# Recognition of a strand-rich surface on a phytoplasma DUF2963 protein

A surface on which aromatic rings alternate with charged side chains poses an awkward chemical problem. A partner has to cover the rings closely without stranding the neighbouring charges away from water. The DUF2963 domain-containing protein from Strawberry lethal yellows phytoplasma presented such a site, formed largely by β-strands, to a 72-residue minibinder with two helices joined by a glycine-rich loop. All structures and effects reported here came from a structural model and, however plausible, remain untested predictions.

Target sequence: MNYQKTFYYDDGKTIYAIEEYDLKTGKRIKETYYDDDGKTKRFFIEYYSDGKLNKSTWFREDGKKIDSITEYDPQTSKITKKTWFHKDGKTINCITEYDLEKEAPIKETYYNSDGTIKEEKNFFINI

Starting binder: MISRRKLRLLILRARKLVRKRSGGGSPGPGNPPDAEFLERLDDIMQAIDTGDPEEIYRAILEFLREFEERNQ

In silico complex, binder last:
Amino acid sequence: MNYQKTFYYDDGKTIYAIEEYDLKTGKRIKETYYDDDGKTKRFFIEYYSDGKLNKSTWFREDGKKIDSITEYDPQTSKITKKTWFHKDGKTINCITEYDLEKEAPIKETYYNSDGTIKEEKNFFINI
Amino acid sequence: MISRRKLRLLILRARKLVRKRSGGGSPGPGNPPDAEFLERLDDIMQAIDTGDPEEIYRAILEFLREFEERNQ
């Protein structure tokens, strides 16, 4: 079971964030942030059960189609992967994979709308 | 000091500026000129839970200054 806390701008009416917590552990499991209208989603963050950063999901302007997803290493909380979507919010455009030690891209894969690989770009990482 | 929620709100606004300037072009590295800025915002975002809020705030302000200067 989960419970929520709602946070408002200074007007006390317009929501800017909703936090969700695991009832048993009391730990944050999700945070959702909204545009100035208090309705249109901008991003949400999901956490592992131990409270560490899992991934963040960003929306396009309509607050419905996904723009990108960033994933984090459960041990270091460093970025491991970014998935970019085409403007339909469903078809993957690009995946960037990161080296944990260098915190830098090691590979980028671009996709056609049918899910086949369009192009791969490898960065120098073998030292 | 500034709360972690307010820092996330600032990052969302900074990202909105970056995405607005790119005009909804293909997102991701190697395509619109703003990919480097989006990556920096992701780096700042990851640091919010463990970092010093004041240092995070200054990083966001520096980001905004650099973004404005690069786009004049």
């Amino acid at each position: 079971m989960n419970y929520q806390k709602t946070f408002y701008y200074d007007d006390g009416k317009t929501i800017y964030a909703i936090e969700e917590y695991d009832l048993k552990t009391g730990k944050r499991i999700k945070e959702t942030y909204y545009d100035d209208d208090g309705k249109t989603k901008r991003f949400f963050i999901e956490y592992y059960s131990d409270g560490k950063l899992n991934k963040s999901t960003w929306f396009r302007e309509d607050g419905k189609k996904i723009d990108s997803i960033t994933e984090y290493d459960p041990q270091t909380s460093k970025i491991t992967k970014k998935t970019w979507f085409h403007k339909d919010g469903k078809t993957i455009n690009c995946i960037t994979e990161y080296d944990l030690e260098k915190e830098a891209p090691i590979k980028e894969t671009y996709y056609n709308s049918d899910g086949t690989i369009k192009e791969e770009k490898n960065f120098f990482i073998n030292i | 000091m500034i709360s972690r929620r307010k820092l996330r709100l600032l990052i969302l606004r900074a990202r909105k500026l970056v995405r607005k300037r790119s005009g909804g072009g293909s997102p991701g590295p190697g395509n619109p000129p703003d990919a480097e800025f989006l990556e920096r915002l992701d780096d700042i975002m990851q640091a919010i839970d463990t970092g010093d809020p004041e240092e995070i705030y200054r990083a966001i302000l520096e980001f905004l200054r650099e973004f404005e200067e690069r786009n004049q």

Each mutant was compared with the template, meaning the best binder up to that point, and mutations always refer to the binder. The starting design was the first template.

## The binder's helices across the sheet

The first mutant combined L12Q and R13Y in the first helix with E39A in the second, and the predicted loss was large. In the template, L12 lay against target R42 and F43, R13 formed a salt bridge with target D36, and E39 only grazed the surface. The mutant could not be placed reliably on the target. Tyrosine could not have reproduced the arginine's ion pair, but the loss could not be assigned to any one mutation.

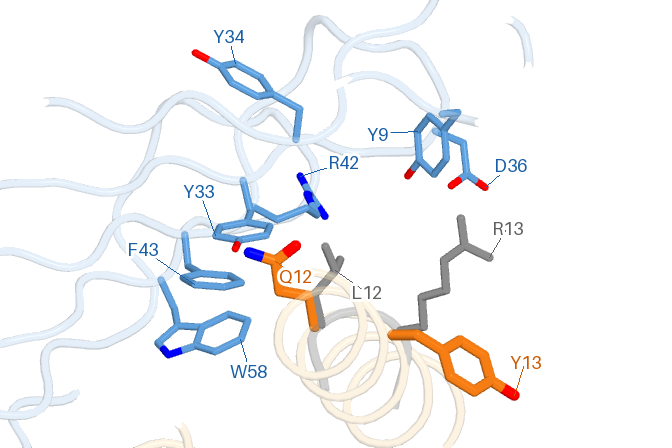
L12Q and R13Y laid onto the template's pose near target D36, R42 and F43, with old side chains gray, new ones orange and target residues blue. Dashes in these pictures mark polar contacts in a single prediction; the text goes by what most predictions agree on, which may be fewer bonds.

With D42N alone, in the second helix, predicted affinity decreased sharply. The aspartate had rested on target I79 and K82 and formed a salt bridge with the lysine, whereas the mutant had no dependable binding geometry. Asparagine is nearly the same shape but neutral, so the negative charge was probably what mattered.

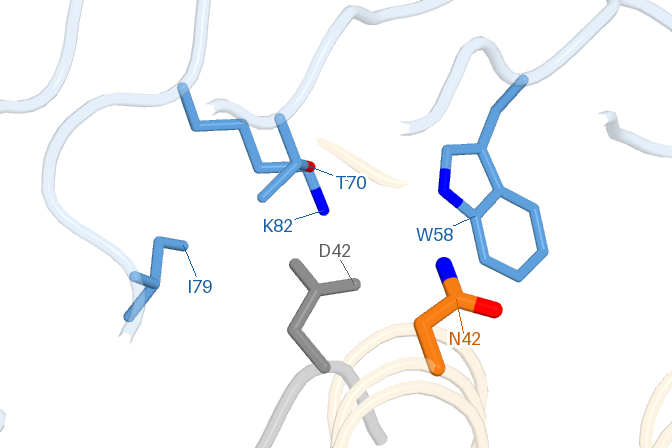
D42N with target T70, I79 and K82.

R15K, in the first helix, made a much poorer predicted binder. The arginine had lain on target W58 while forming a salt bridge with target D67 and a hydrogen bond to target S68. Lysine kept only the W58 contact. Positive charge alone seemed insufficient, perhaps because the shorter side chain could not reach the polar partners.

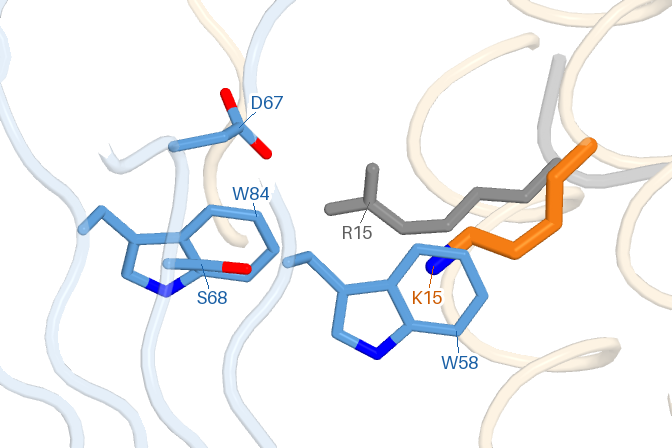
R15K with target W58, D67 and S68.

The modelled interface deteriorated severely when the loop mutations G25R and G28S accompanied D42M. G25 had only brushed target R60 and G28 had no persistent partner, while D42 had paired with target K82. No trustworthy complex emerged. Removal of the carboxylate was a plausible cause, as with D42N, although a stiffer, more positive loop may also have contributed.

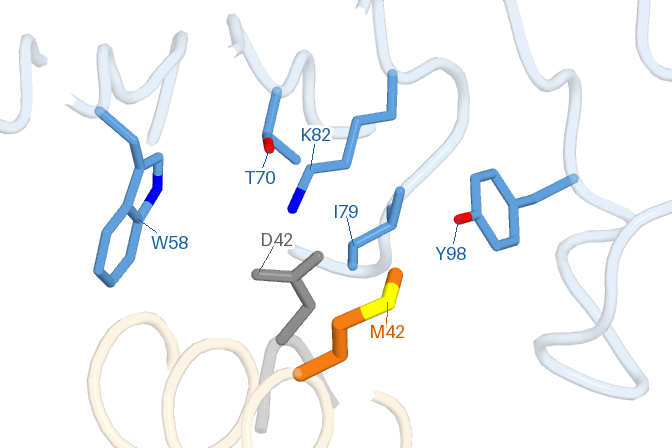
D42M with target I79, K82 and Y98.

L12F, R15L and L38V together brought a large predicted loss. They altered the side chains covering target F43, W58 and W84, respectively, and left the binder without a well-defined placement. Leucine could make none of the polar bonds of R15, but its share of the loss was not separable.

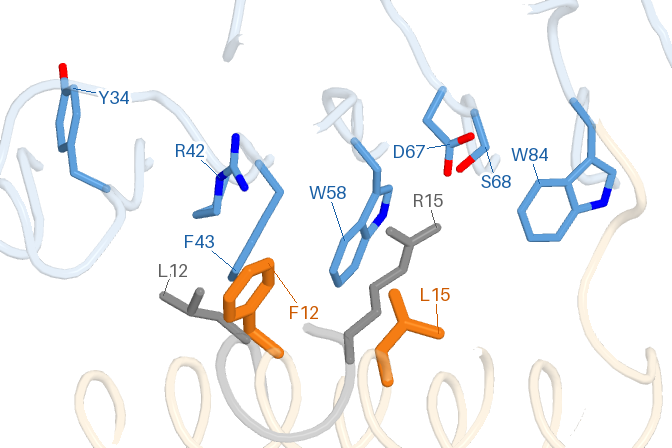
L12F and R15L with target R42, F43, W58, D67 and S68.

For I11M, in the first helix, the predicted effect was strongly negative. Isoleucine and methionine each made only glancing contact with target W58. Elsewhere, the backbone of binder P27 lost its hydrogen bond to target N93, and binder R4 moved toward target E19 and R28. These small shifts did not explain the size of the effect. The starting design remained the template.

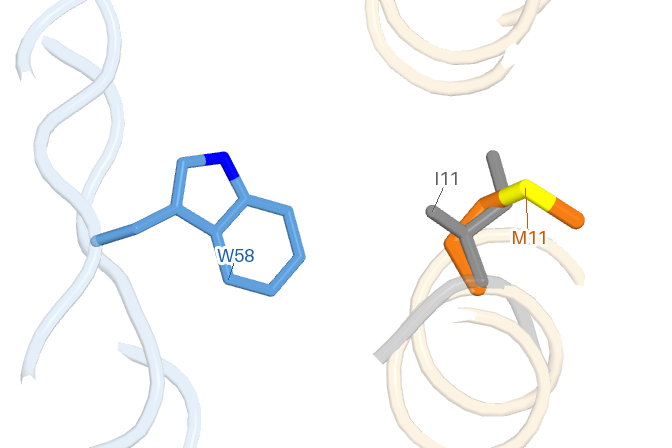
I11M beside target W58.

## The target's aromatic patches and their charged rims

Predicted affinity decreased with R8F. This first-helix arginine had lain along target Y33 and I45, with a salt bridge to target E31 and a hydrogen bond to target Y47, despite the nearby positive charge of target R28. Phenylalanine added contact with target F43 but surrendered the polar bonds, which passed to binder R4. Extra nonpolar contact apparently did not replace a side chain able to serve both the patch and its rim.

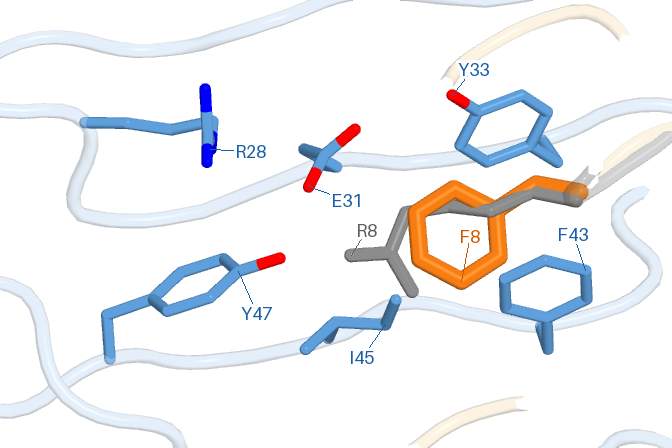
R8F with target R28, E31, Y33, F43, I45 and Y47.

L12F on its own gave a poorer predicted binder. The ring retained leucine's contacts with target R42 and F43 and extended to W58, while binder E39 gained bonds to target K82 and Y98. The added contacts did not account for a loss; one possibility was that the bulkier residue hindered the seating of the helix.

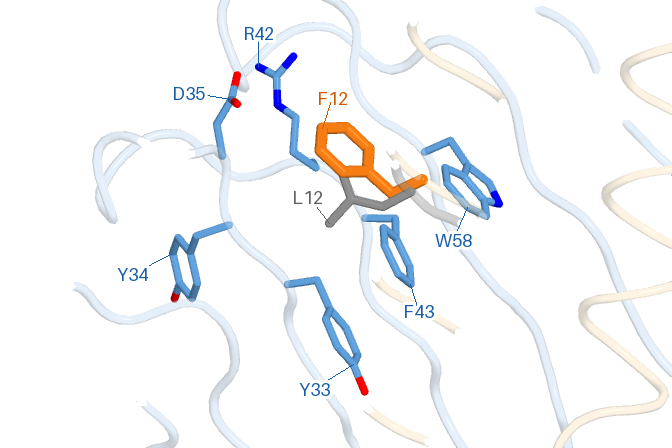
L12F with target R42, F43 and W58.

Q46E, in the second helix, left predicted affinity essentially unchanged. Glutamine had rested on target Y72. Glutamate instead formed a salt bridge with target K78 but also approached target E103, so attraction and repulsion may have cancelled. The mutation was not carried forward.

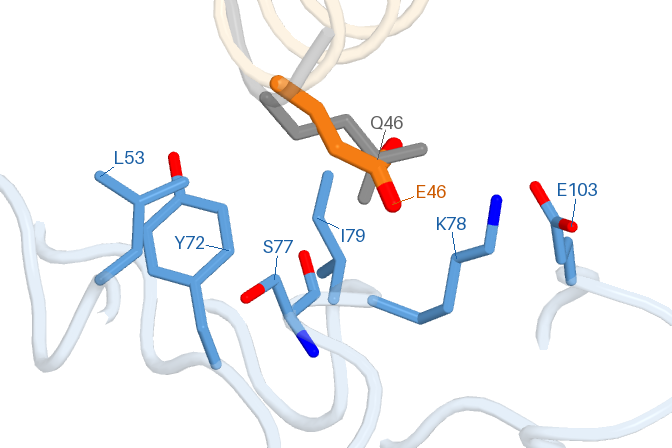
Q46E with target Y72, K78 and E103.

A mutant bearing K6E, R8L and the loop mutation N31D showed a predicted loss. Position 6 no longer lay on target Y16, and position 31 had no regular partner before or after. L8 behaved like the earlier phenylalanine, covering target Y33, F43 and I45 while binder R4 took over target E31 and Y47. The resemblance pointed toward R8L without clearing the other mutations.

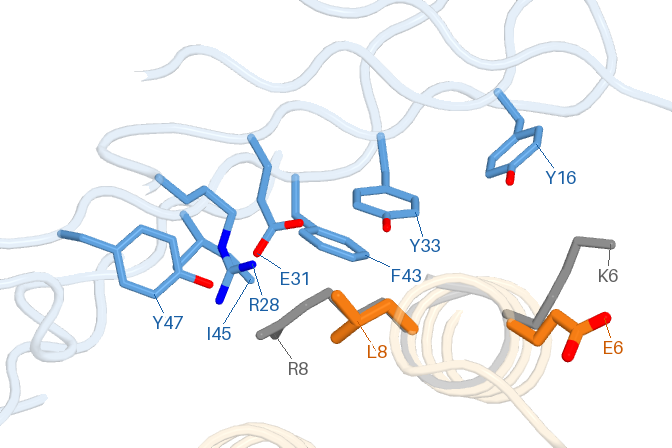
R8L and K6E with target Y16, E31, Y33, F43, I45 and Y47.

When R8L was joined by R15V and D43V, the modelled interface deteriorated markedly. D43, in the second helix, had scarcely reached target I79, but the arginines had paired with target E31 and D67. No convincing arrangement of the complex was found. Losing these charges together was a reasonable explanation, and valine is also a poor helix former.

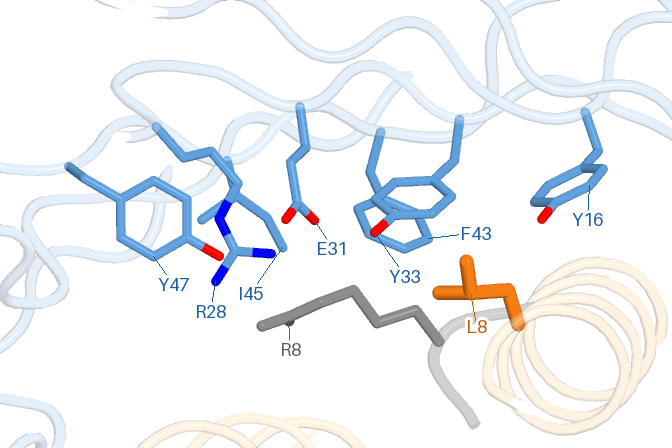
R8L with target E31, Y33, I45 and Y47.

The predicted effect of L38W, in the second helix, was strongly negative. Tryptophan lay on target W84, as leucine had. Along the other helix, binder I11 gained contact with target W58 and binder K16 paired with target D36, but binder R15 lost its hydrogen bond to target S68. The large indole may have disturbed the fit of the helices, although the contacts gave no decisive reason.

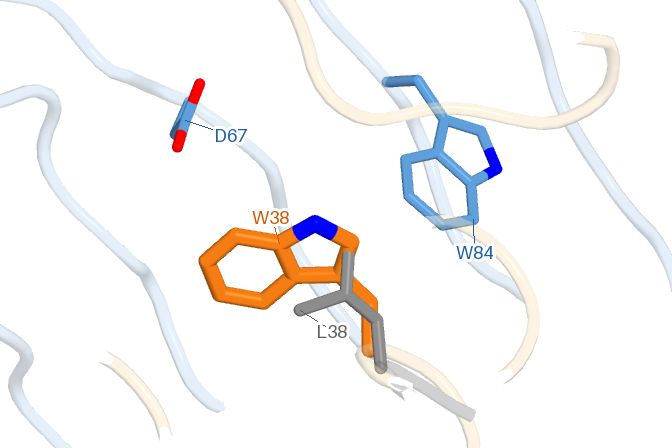
L38W with target D67 and W84.

Predicted affinity decreased steeply with L9H, in the first helix. Histidine preserved leucine's contacts with target Y9 and Y16 and added a hydrogen bond to that Y9. Meanwhile binder R5 left target Y16, and binder P27 lost its bond to target N93. The new hydrogen bond may not have repaid the cost of taking a polar ring out of water. The template was still the starting design.

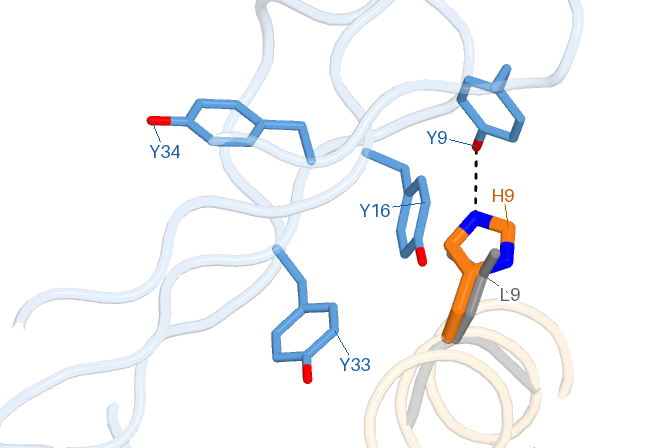
L9H with target Y9, Y16 and Y33.

## The middle of the site and the flanking loops

With L12G, the modelled interface improved. Leucine's packing against target R42 and F43 gave way to faint contact with F43 and W58. Binder E39 gained a salt bridge to target K82, and binder S26 replaced P27 as the partner of target N93, although binder K16 drew near the like-charged target R42. Glycine usually destabilizes a helix, so the gain, set beside the loss with phenylalanine, suggested that bulk here obstructed the fit. This mutant became the template.

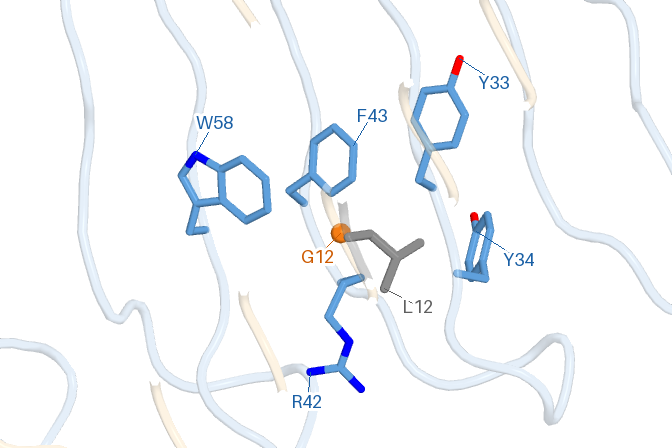
L12G with target R42, F43 and W58.

Q46A produced a predicted loss. In the new template, the glutamine lay on target I79 and hydrogen-bonded to its backbone. Alanine touched target Y72 and S77 instead, and binder E39 lost its salt bridge to target K82. New bonds from binder D42 to target T70 and Y72 did not compensate. A longer polar side chain seemed useful here, consistent with the earlier tolerance of glutamate.

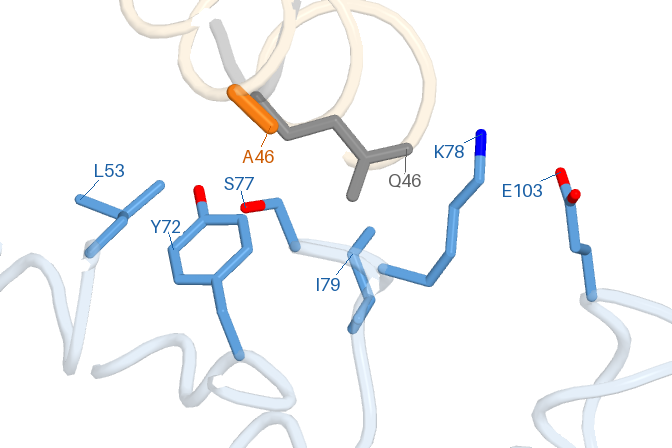
Q46A with target Y72, S77 and I79.

The combination of R15Y, P29Q and E39I had no appreciable predicted effect. Tyrosine stayed on target W58 and hydrogen-bonded to target D67 and S68, the partners that lysine had missed. In the loop, Q29 traded proline's contact with target E108 for a hydrogen bond to target N93. I39 touched target K82 but gave up glutamate's bonds to that lysine and to target Y98. Reach and hydrogen bonding may therefore have mattered more than charge at position 15, though opposing effects could have been hidden. The L12G template was retained.

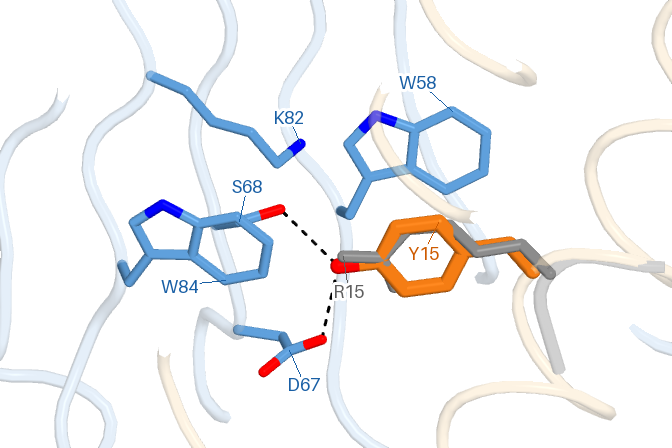
R15Y with target W58, D67 and S68.

G30L, M45H and D49N together made a better predicted binder. Position 30 had no lasting target contact before or after, but in the same loop the G25 backbone bonded to target R60 and P27 settled on target H86 and K87. In the second helix, H45 kept methionine's packing on target F43, I45 and W58 and added a hydrogen bond to target S56. Just past that helix, N49 exchanged aspartate's salt bridge with target R28 for a hydrogen bond to target Y47, which binder R8 released. Satisfying these hydroxyl groups while preserving the packing may have helped, but no mutation was isolated. All three entered the template.

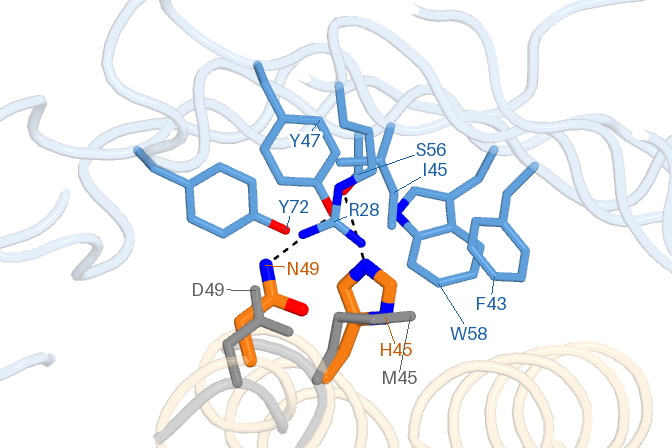
M45H and D49N with target R28, F43, I45, Y47, S56 and W58.

For R8L with E36R and Q46A, the predicted effect was negative. L8 again gained target F43 and ceded target E31 to binder R4. Position 36, in the second helix, had been free, and its arginine now touched target P105 and paired with target E108. A46 remained on target Y72, as glutamine had in this template. Binder E39 lost its salt bridge to target K82, and binder G25 its bond to target R60. The result agreed with the earlier losses at positions 8 and 46, without showing which weighed more.

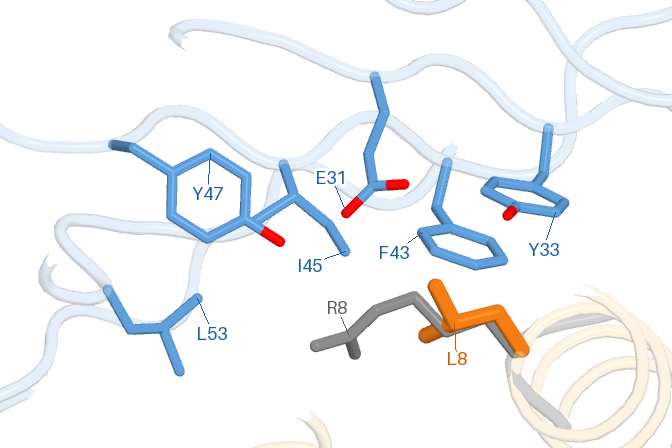
R8L with target E31, Y33, F43 and I45.

## What the target wants from a binder

The best design overall carried L12G, G30L, M45H and D49N. It was a better predicted binder than the starting design, and its interface was modelled with confidence.

Final binder: MISRRKLRLLIGRARKLVRKRSGGGSPGPLNPPDAEFLERLDDIHQAINTGDPEEIYRAILEFLREFEERNQ

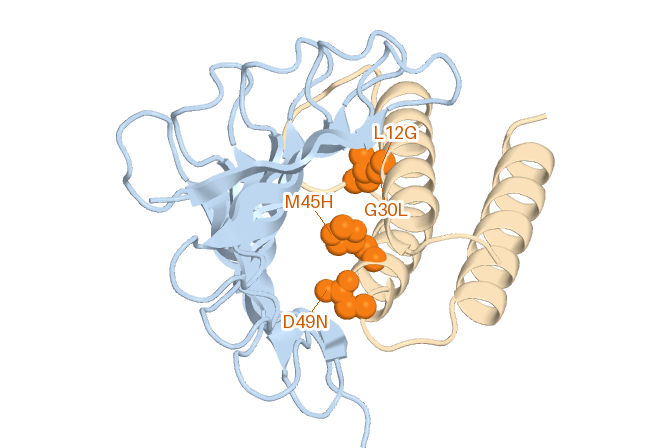
The final complex, with the target pale blue, the binder pale orange and the side chains that differ from the start as orange spheres.

Along the first helix, the predictions favored long side chains that could lie on aromatic rings and reach the polar groups beyond them. Arginine suited position 8, spanning target Y33, I45 and E31. Position 15 called for a residue that covered target W58 and reached S68, as arginine did and, in one combination, tyrosine. Leucine at position 9 suited the target's Y9 and Y16, isoleucine was preferred to methionine at 11, and position 12 did best with no side chain. Binder R5, R13, K16, R19 and K20 also paired with target acids, though none was tested alone.

Along the second helix, the predictions favored aspartate at position 42 facing target K82, leucine at 38 on target W84, and glutamine or glutamate at 46. H45 and N49, favored only as a set with L30, supplied hydrogen bonds to target S56 and Y47.

The changes to avoid, by the same predictions, were neutralizing position 42, substituting lysine at 15, making position 8 purely hydrophobic, putting histidine at 9, trimming 46 to alanine, and placing large rings at 12 or 38. Added contacts often accompanied a predicted loss, so charge, reach and room to fit were better guides than the amount of surface touched.